# A helical minibinder against a TlpA family disulfide reductase

The target is a TlpA family protein disulfide reductase from Cytophagales, and the sequence used may cover just one domain of it.

Target sequence: MIKPATLFLATFLLTVMSYAQVASDLPAMHVTGLDGKNFSVKSLKGKTVVVMFQPDCDHCQREATQIQENIAAFKPYQLYFITTATSAEIKKFAAEYKLNTYANVHFGTTTLGDILGTYGPIETPSLYIYNADGRLVKKFNGEANIHVVKKHL

Starting binder sequence: QEPSQEAFRRAVARVEELFRRGPTLAEALEVFERIRGEISPRGARSIMSFYRRELRKLEAAEQ

Modelled complex:
Amino acid sequence: MIKPATLFLATFLLTVMSYAQVASDLPAMHVTGLDGKNFSVKSLKGKTVVVMFQPDCDHCQREATQIQENIAAFKPYQLYFITTATSAEIKKFAAEYKLNTYANVHFGTTTLGDILGTYGPIETPSLYIYNADGRLVKKFNGEANIHVVKKHL
Amino acid sequence: QEPSQEAFRRAVARVEELFRRGPTLAEALEVFERIRGEISPRGARSIMSFYRRELRKLEAAEQ
């Protein structure tokens, strides 16, 4: 016969464990980095910004310039620029916009199906801000004003 | 459940396959016109935002 205190304690422990396992908002989207290695966005740790872009998109080029000019505001974050373009196109873009010189800035490629299947009907550029716990803080669909973006960093 | 989500996923897959095999301008315009009738304007703009350069290249090649 199980005593009521034993059942209550077991129920409390299950509740605490469930609360402690709150799922991250970072999606299980696989991305290939410039080094050819695959990673999952869900596995990223710490404060994270995900930027979906295309190298030949005028709005994306403007936003990349604004991010680079304001890179100090992103210092606590790991920035991931994700596209469907080739590694060669990404390397050219990163160098042109001087984003290949920052240790906290990363680039990768995946498929359109992965991006839109994960994030839904977004436009390029789009910018997603996640806190250190992996919770989505703010998302921007389309070119965002950098001063508005900075308010959420 | 939401039929528009399934239509959107199918439209994405169709456009990805189209550009994988290298369409003519006429083929690309036909596919985009078709998906405009199948998915929301927001969904269509989303897909288009990833292919603007490719469409411009096709237009230039047709001149």

The site on the target combines a hydrophobic helical patch (L112, I115, L116), a loop from G120 to T124, and a more polar region around Q54, D56 and E89. The 63-residue binder faces it with helices 1 and 3. All structures and outcomes described here are computed, and none is measured in an assay. Each step modifies the current lead, the best design up to that point, and is compared with it.

## Helix 3 and the acidic residues

Step 1, R45M, is predicted to bind more weakly than the starting design and is set aside. Binder R45 on helix 3 forms a salt bridge with target E123, whereas the uncharged methionine finds no lasting partner. Binder S49, a turn further along, also loses its hydrogen bonds to target T124. The charge pair may therefore help hold this stretch of helix against the loop.

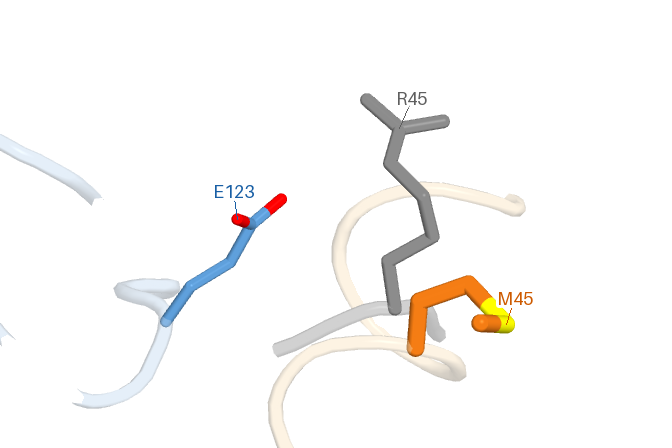
R45M and target E123, with the old side chain in gray, the new one in orange and target residues in blue. These views use one predicted model apiece and draw its polar contacts as dashes; the text follows the consensus of the predictions, so the two can differ.

Step 2, G43M+R53M, is expected to be a stronger binder and becomes the current lead. Both positions lie on helix 3. Where glycine only grazes target P121, methionine rests against the proline ring, and it is also a better helix former. M53 gives up the arginine's salt bridges with target D56 and E89 but still leans on D56, which now pairs with binder K57. Added nonpolar contact and a replacement charge pair could explain the gain, though neither change is tested alone.

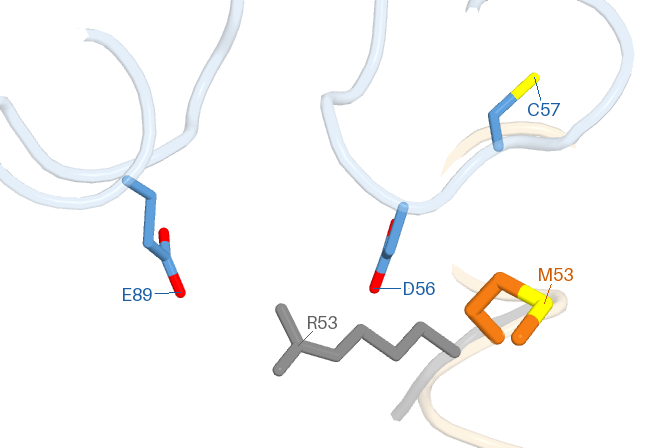
R53M with target D56, C57 and E89.

## Helix 2

Step 3, R34E, is predicted to be tolerated, with no clear gain, so the lead keeps R34. Neither side chain at this helix 2 position engages the target, which probably explains why even a charge reversal matters so little.

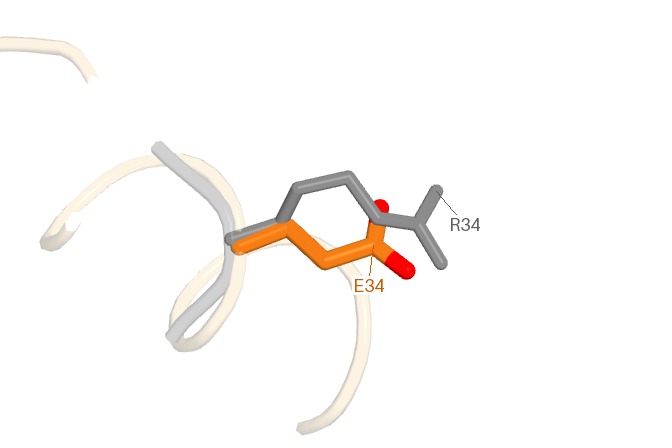
R34E, with no target residue near enough to be drawn.

## Helix 3 along the loop and hydrophobic patch

Step 4, R42E+R45E, is predicted to be damaging and is not kept. Binder R42 lies against target P121, which the shorter glutamate hardly reaches. E45 loses the salt bridge with target E123 and puts a negative charge on that side of the helix. Binder F50 gains contact with target I122, but S49 loses a hydrogen bond to the T124 backbone. The result agrees with step 1 on the value of a cation at 45, although the two changes cannot be separated here.

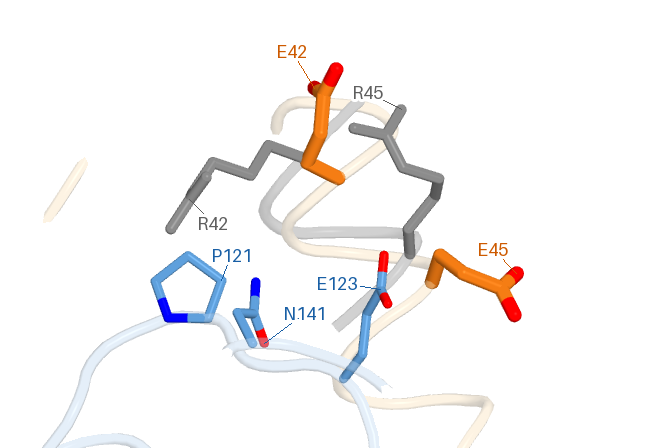
R42E+R45E with target P121, E123 and N141.

In step 5, Y51M is predicted to bind more tightly, and this variant takes over as the current lead. The binder's tyrosine touches target L112, while the methionine makes no consistent contact in this model, so the benefit seems indirect. Binder V15 now reaches L112, R45 and S46 settle against target E123 and I122, and an unfavorable approach between binder E54 and target D56 disappears. Against this, binder S49 loses its hydrogen bonds to target T124. A slimmer, more flexible side chain may let the helices seat better overall.

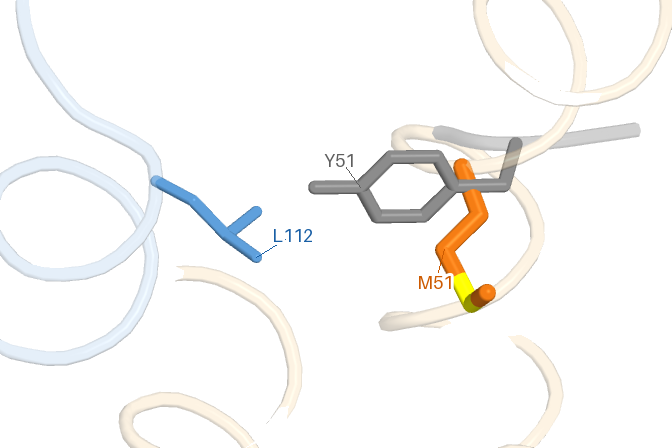
Y51M beside target L112.

## Helix 1 away from the target

Step 6, E17D, leaves predicted binding essentially unchanged and is not adopted. The change shortens an acidic side chain on helix 1 while keeping its charge. Although its neighbor E16 belongs to the interface, position 17 has no regular contact with the target in either form.

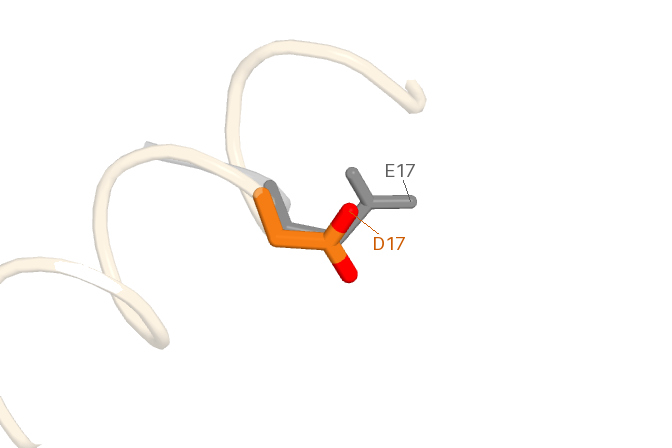
E17D, with no target residue within drawing range.

## The center of the site

Step 7, F50K, is expected to be a much weaker binder and is discarded. In the current lead, binder F50 on helix 3 nestles among target Q54, L112, I115, L116, I122 and T124, and its backbone hydrogen-bonds to Q54. The lysine variant cannot be placed reliably on the target, so its contacts are unknown. A likely cause is the cost of burying a charge in a largely nonpolar pocket with no acidic partner.

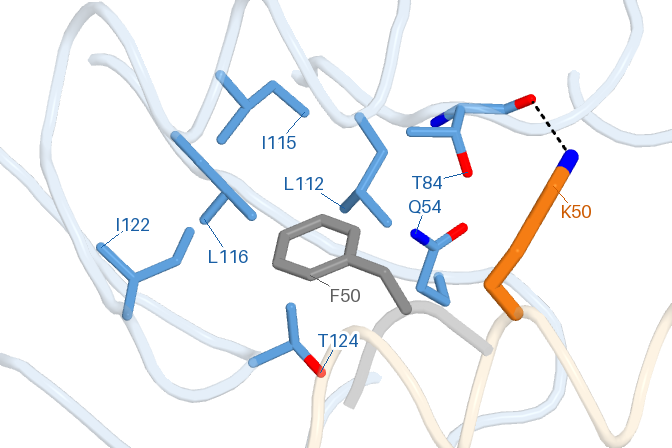
F50K with target Q54, T84, L112, I115, L116, I122 and T124.

## Elsewhere on helix 2

Step 8, L29I, is predicted to be neutral, and the current lead stands. This exchange of similar hydrophobic residues on helix 2 involves no persistent target contact before or after, and the binder apparently accommodates either shape.

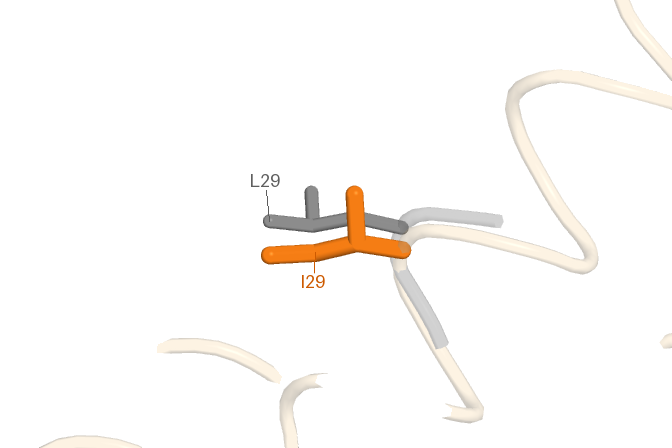
L29I, which has no target residue close enough to show.

## Helix 1 at the hydrophobic patch

In step 9, F8I is predicted to bind far more weakly and is dropped. The ring of binder F8 spans target L116, G120 and P121, but isoleucine reaches only L116. Contacts shift along helix 1: binder V12 trades target L116 for G113, V15 and E16 lose their packing with L112, and binder Q5 gains a hydrogen bond to the target G117 backbone. The β-branched side chain may fit this surface poorly and push the helix into a less favorable position.

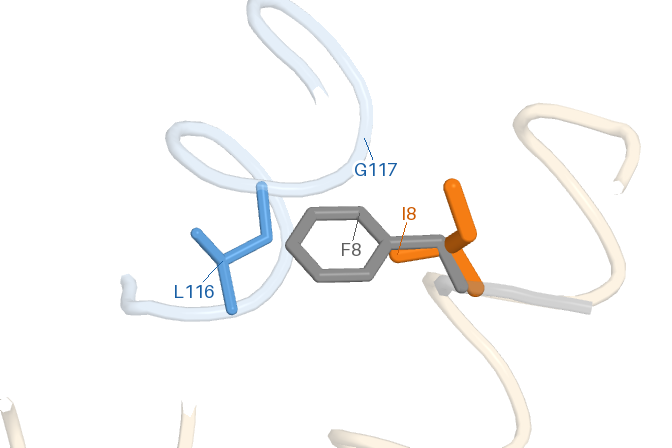
F8I with target L116 and G117, the old binder superposed on the new pose.

Step 10, F8H+K57E, is expected to be a weaker binder and is not carried forward. Histidine keeps none of the contacts of F8. On helix 3, E57 removes the salt bridge that binder K57 makes with target E89 in the current lead. Binder R45 and S49 also disengage from target E123, while M43 and M51 pick up target L116 and L112. This step alone cannot show which change is responsible.

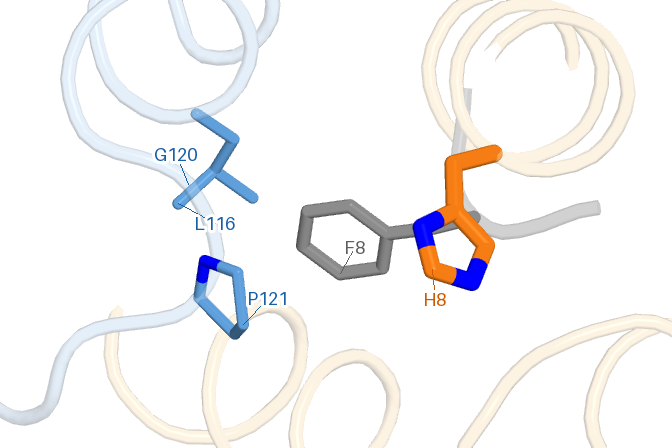
F8H from the double change, with target L116, G120 and P121.

Step 11, F8H alone, is predicted to be tolerated, but offers no advantage, so F8 stays. Histidine again makes no stable contact. Binder V12 loses target L116, R45 and S49 lose their packing with E123, and M51 gains L112. The R45 salt bridge survives, however.

This comparison points to K57E as the liability in step 10, at least alongside H8, plausibly because it sets an acid near target E89. Contacts do not explain why histidine fares so much better than isoleucine. Perhaps a flat ring disturbs the placement of helix 1 less than a branched side chain does.

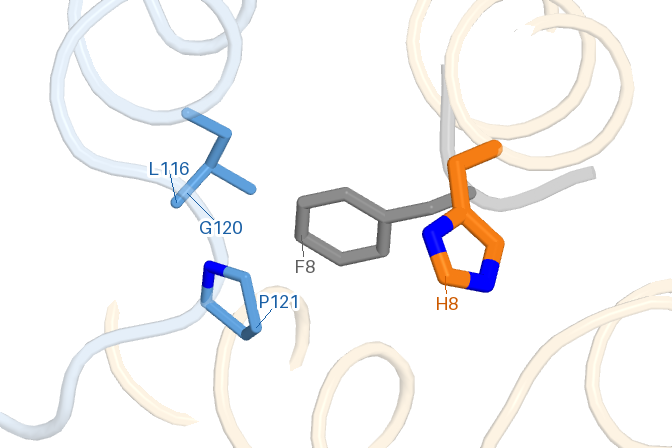
F8H as a single change, with target L116, G120 and P121.

## The pocket and loop beneath helix 3

Step 12, F50L, is predicted to bind about as tightly as the current lead, which retains F50. Leucine preserves the pocket contacts apart from target I122, and its backbone hydrogen-bonds to T84 as well as Q54. Binder M51 gains target L112, while R45 and S49 loosen from E123 and binder R56 loses a hydrogen bond to the target D56 backbone. Together with F50K, this suggests that the pocket needs hydrophobic bulk but not necessarily a ring.

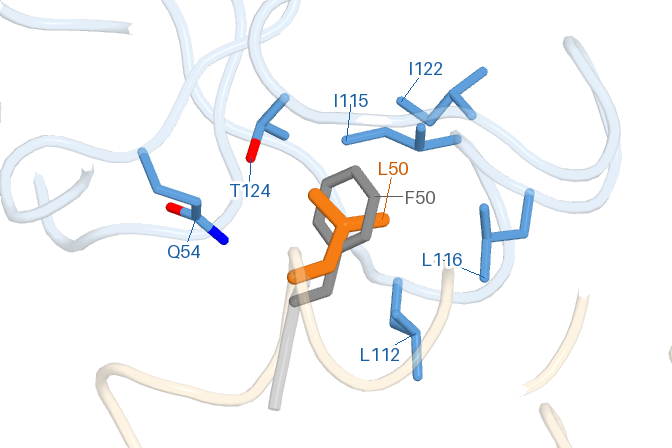
F50L with target Q54, L112, I115, L116, I122 and T124, the old binder superposed on the new pose.

Step 13, S46L, is predicted to be severely damaging and is rejected. Binder S46 sits close against target P121 and I122 and hydrogen-bonds to the I122 backbone. With leucine, the prediction yields no trustworthy binding arrangement. Leucine lacks the hydroxyl and is probably too large for the space between helix and loop.

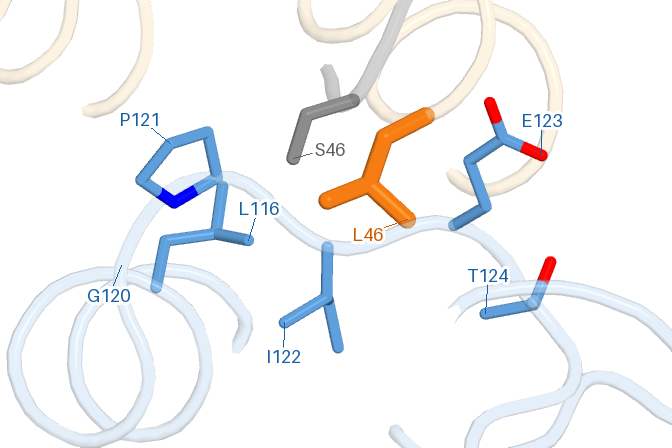
S46L with target L116 and loop residues G120 to T124.

In step 14, S46E is expected to be a far weaker binder, so serine remains. This variant also lacks a dependable pose. Glutamate is polar, but it is larger than serine and brings a negative charge near target E123. Since nonpolar and charged replacements both fare badly, crowding, loss of the serine hydrogen bond, or both are the likely common causes.

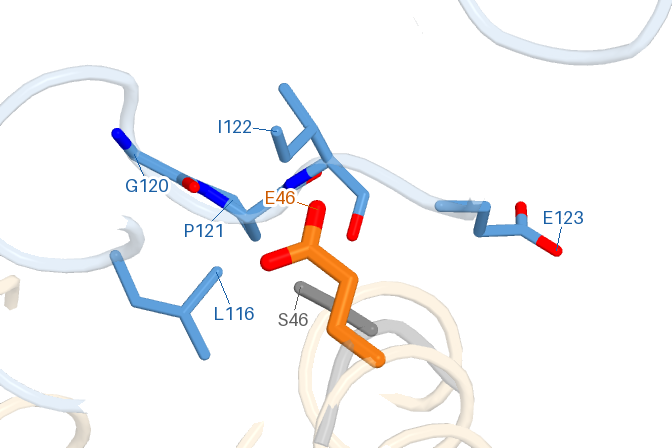
S46E superposed on the earlier design's pose, with target L116 and G120 to E123.

## Side chains flanking the helix 3 contact face

Step 15, R45K+K57Y, is predicted to be tolerated without improving binding, and the lead is unchanged. Binder K45 reproduces both the packing and the salt bridge with target E123. Y57 replaces the salt bridge to target E89 with a hydrogen bond and side-chain packing. Elsewhere, binder M51 gains target L112 and R56 loses its hydrogen bond to the D56 backbone. Each acid keeps a suitable partner, which may explain the contrast with the earlier changes at these positions.

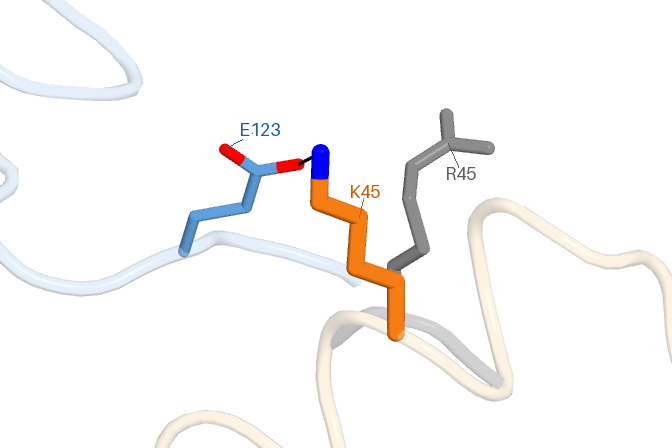
R45K beside target E123.

Step 16, A44F, is predicted to be advantageous and gives the new lead. Neither alanine nor phenylalanine at this helix 3 position makes sustained contact with the target. However, binder S49 regains a hydrogen bond to the target T124 backbone, and M51 meets L112. The ring may adjust packing within the binder and so reposition the helix, but the contacts do not establish a mechanism.

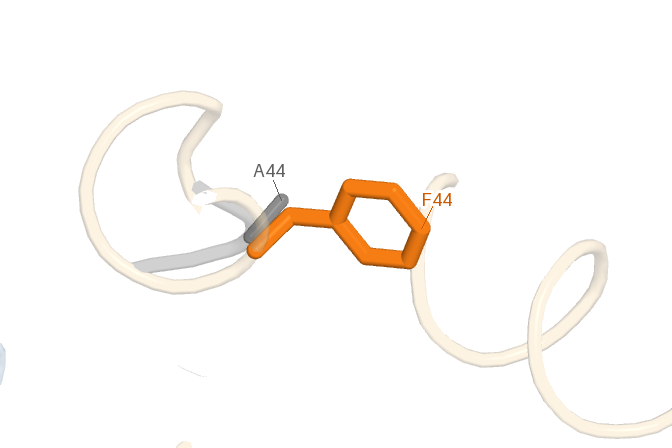
A44F, with no target residue near enough to appear.

## What the target favors

The best design overall carries G43M+A44F+Y51M+R53M. It is predicted to bind far more tightly than the starting design, and its interface is modelled with confidence.

Final binder sequence: QEPSQEAFRRAVARVEELFRRGPTLAEALEVFERIRGEISPRMFRSIMSFMRMELRKLEAAEQ

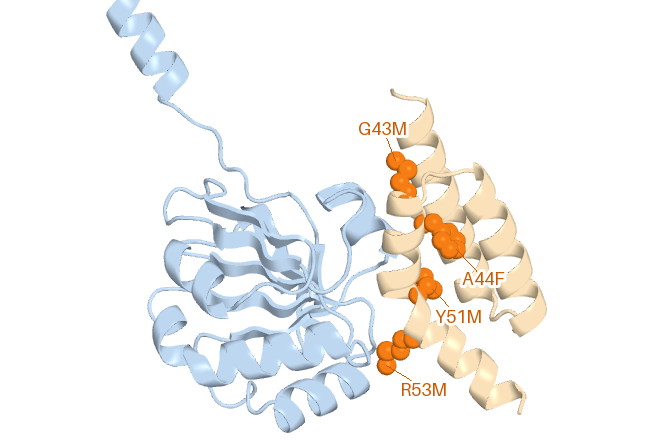
The final complex, with the target in pale blue, the binder in pale orange and side chains that differ from the start as orange spheres.

The predictions favor a binder anchored by helix 3, with phenylalanine or leucine at 50 in the pocket lined by target L112, I115 and L116, and a small serine at 46 bonded to the target I122 backbone. Binder position 45 is best kept positive, opposite target E123, and 57 suits lysine or, as tested with K45, tyrosine facing target E89. On helix 1, F8, V12, V15 and E16 cover the hydrophobic patch and its edges, with histidine tolerated at 8.

Around this core, the models favor methionine at binder position 51, the methionine pair at 43 and 53, and phenylalanine at 44, while the changes tried at 17, 29 and 34 make little difference. They argue against lysine at 50, larger side chains at 46, isoleucine at 8, loss of the positive charge at 45, and acids facing the target's own acidic residues.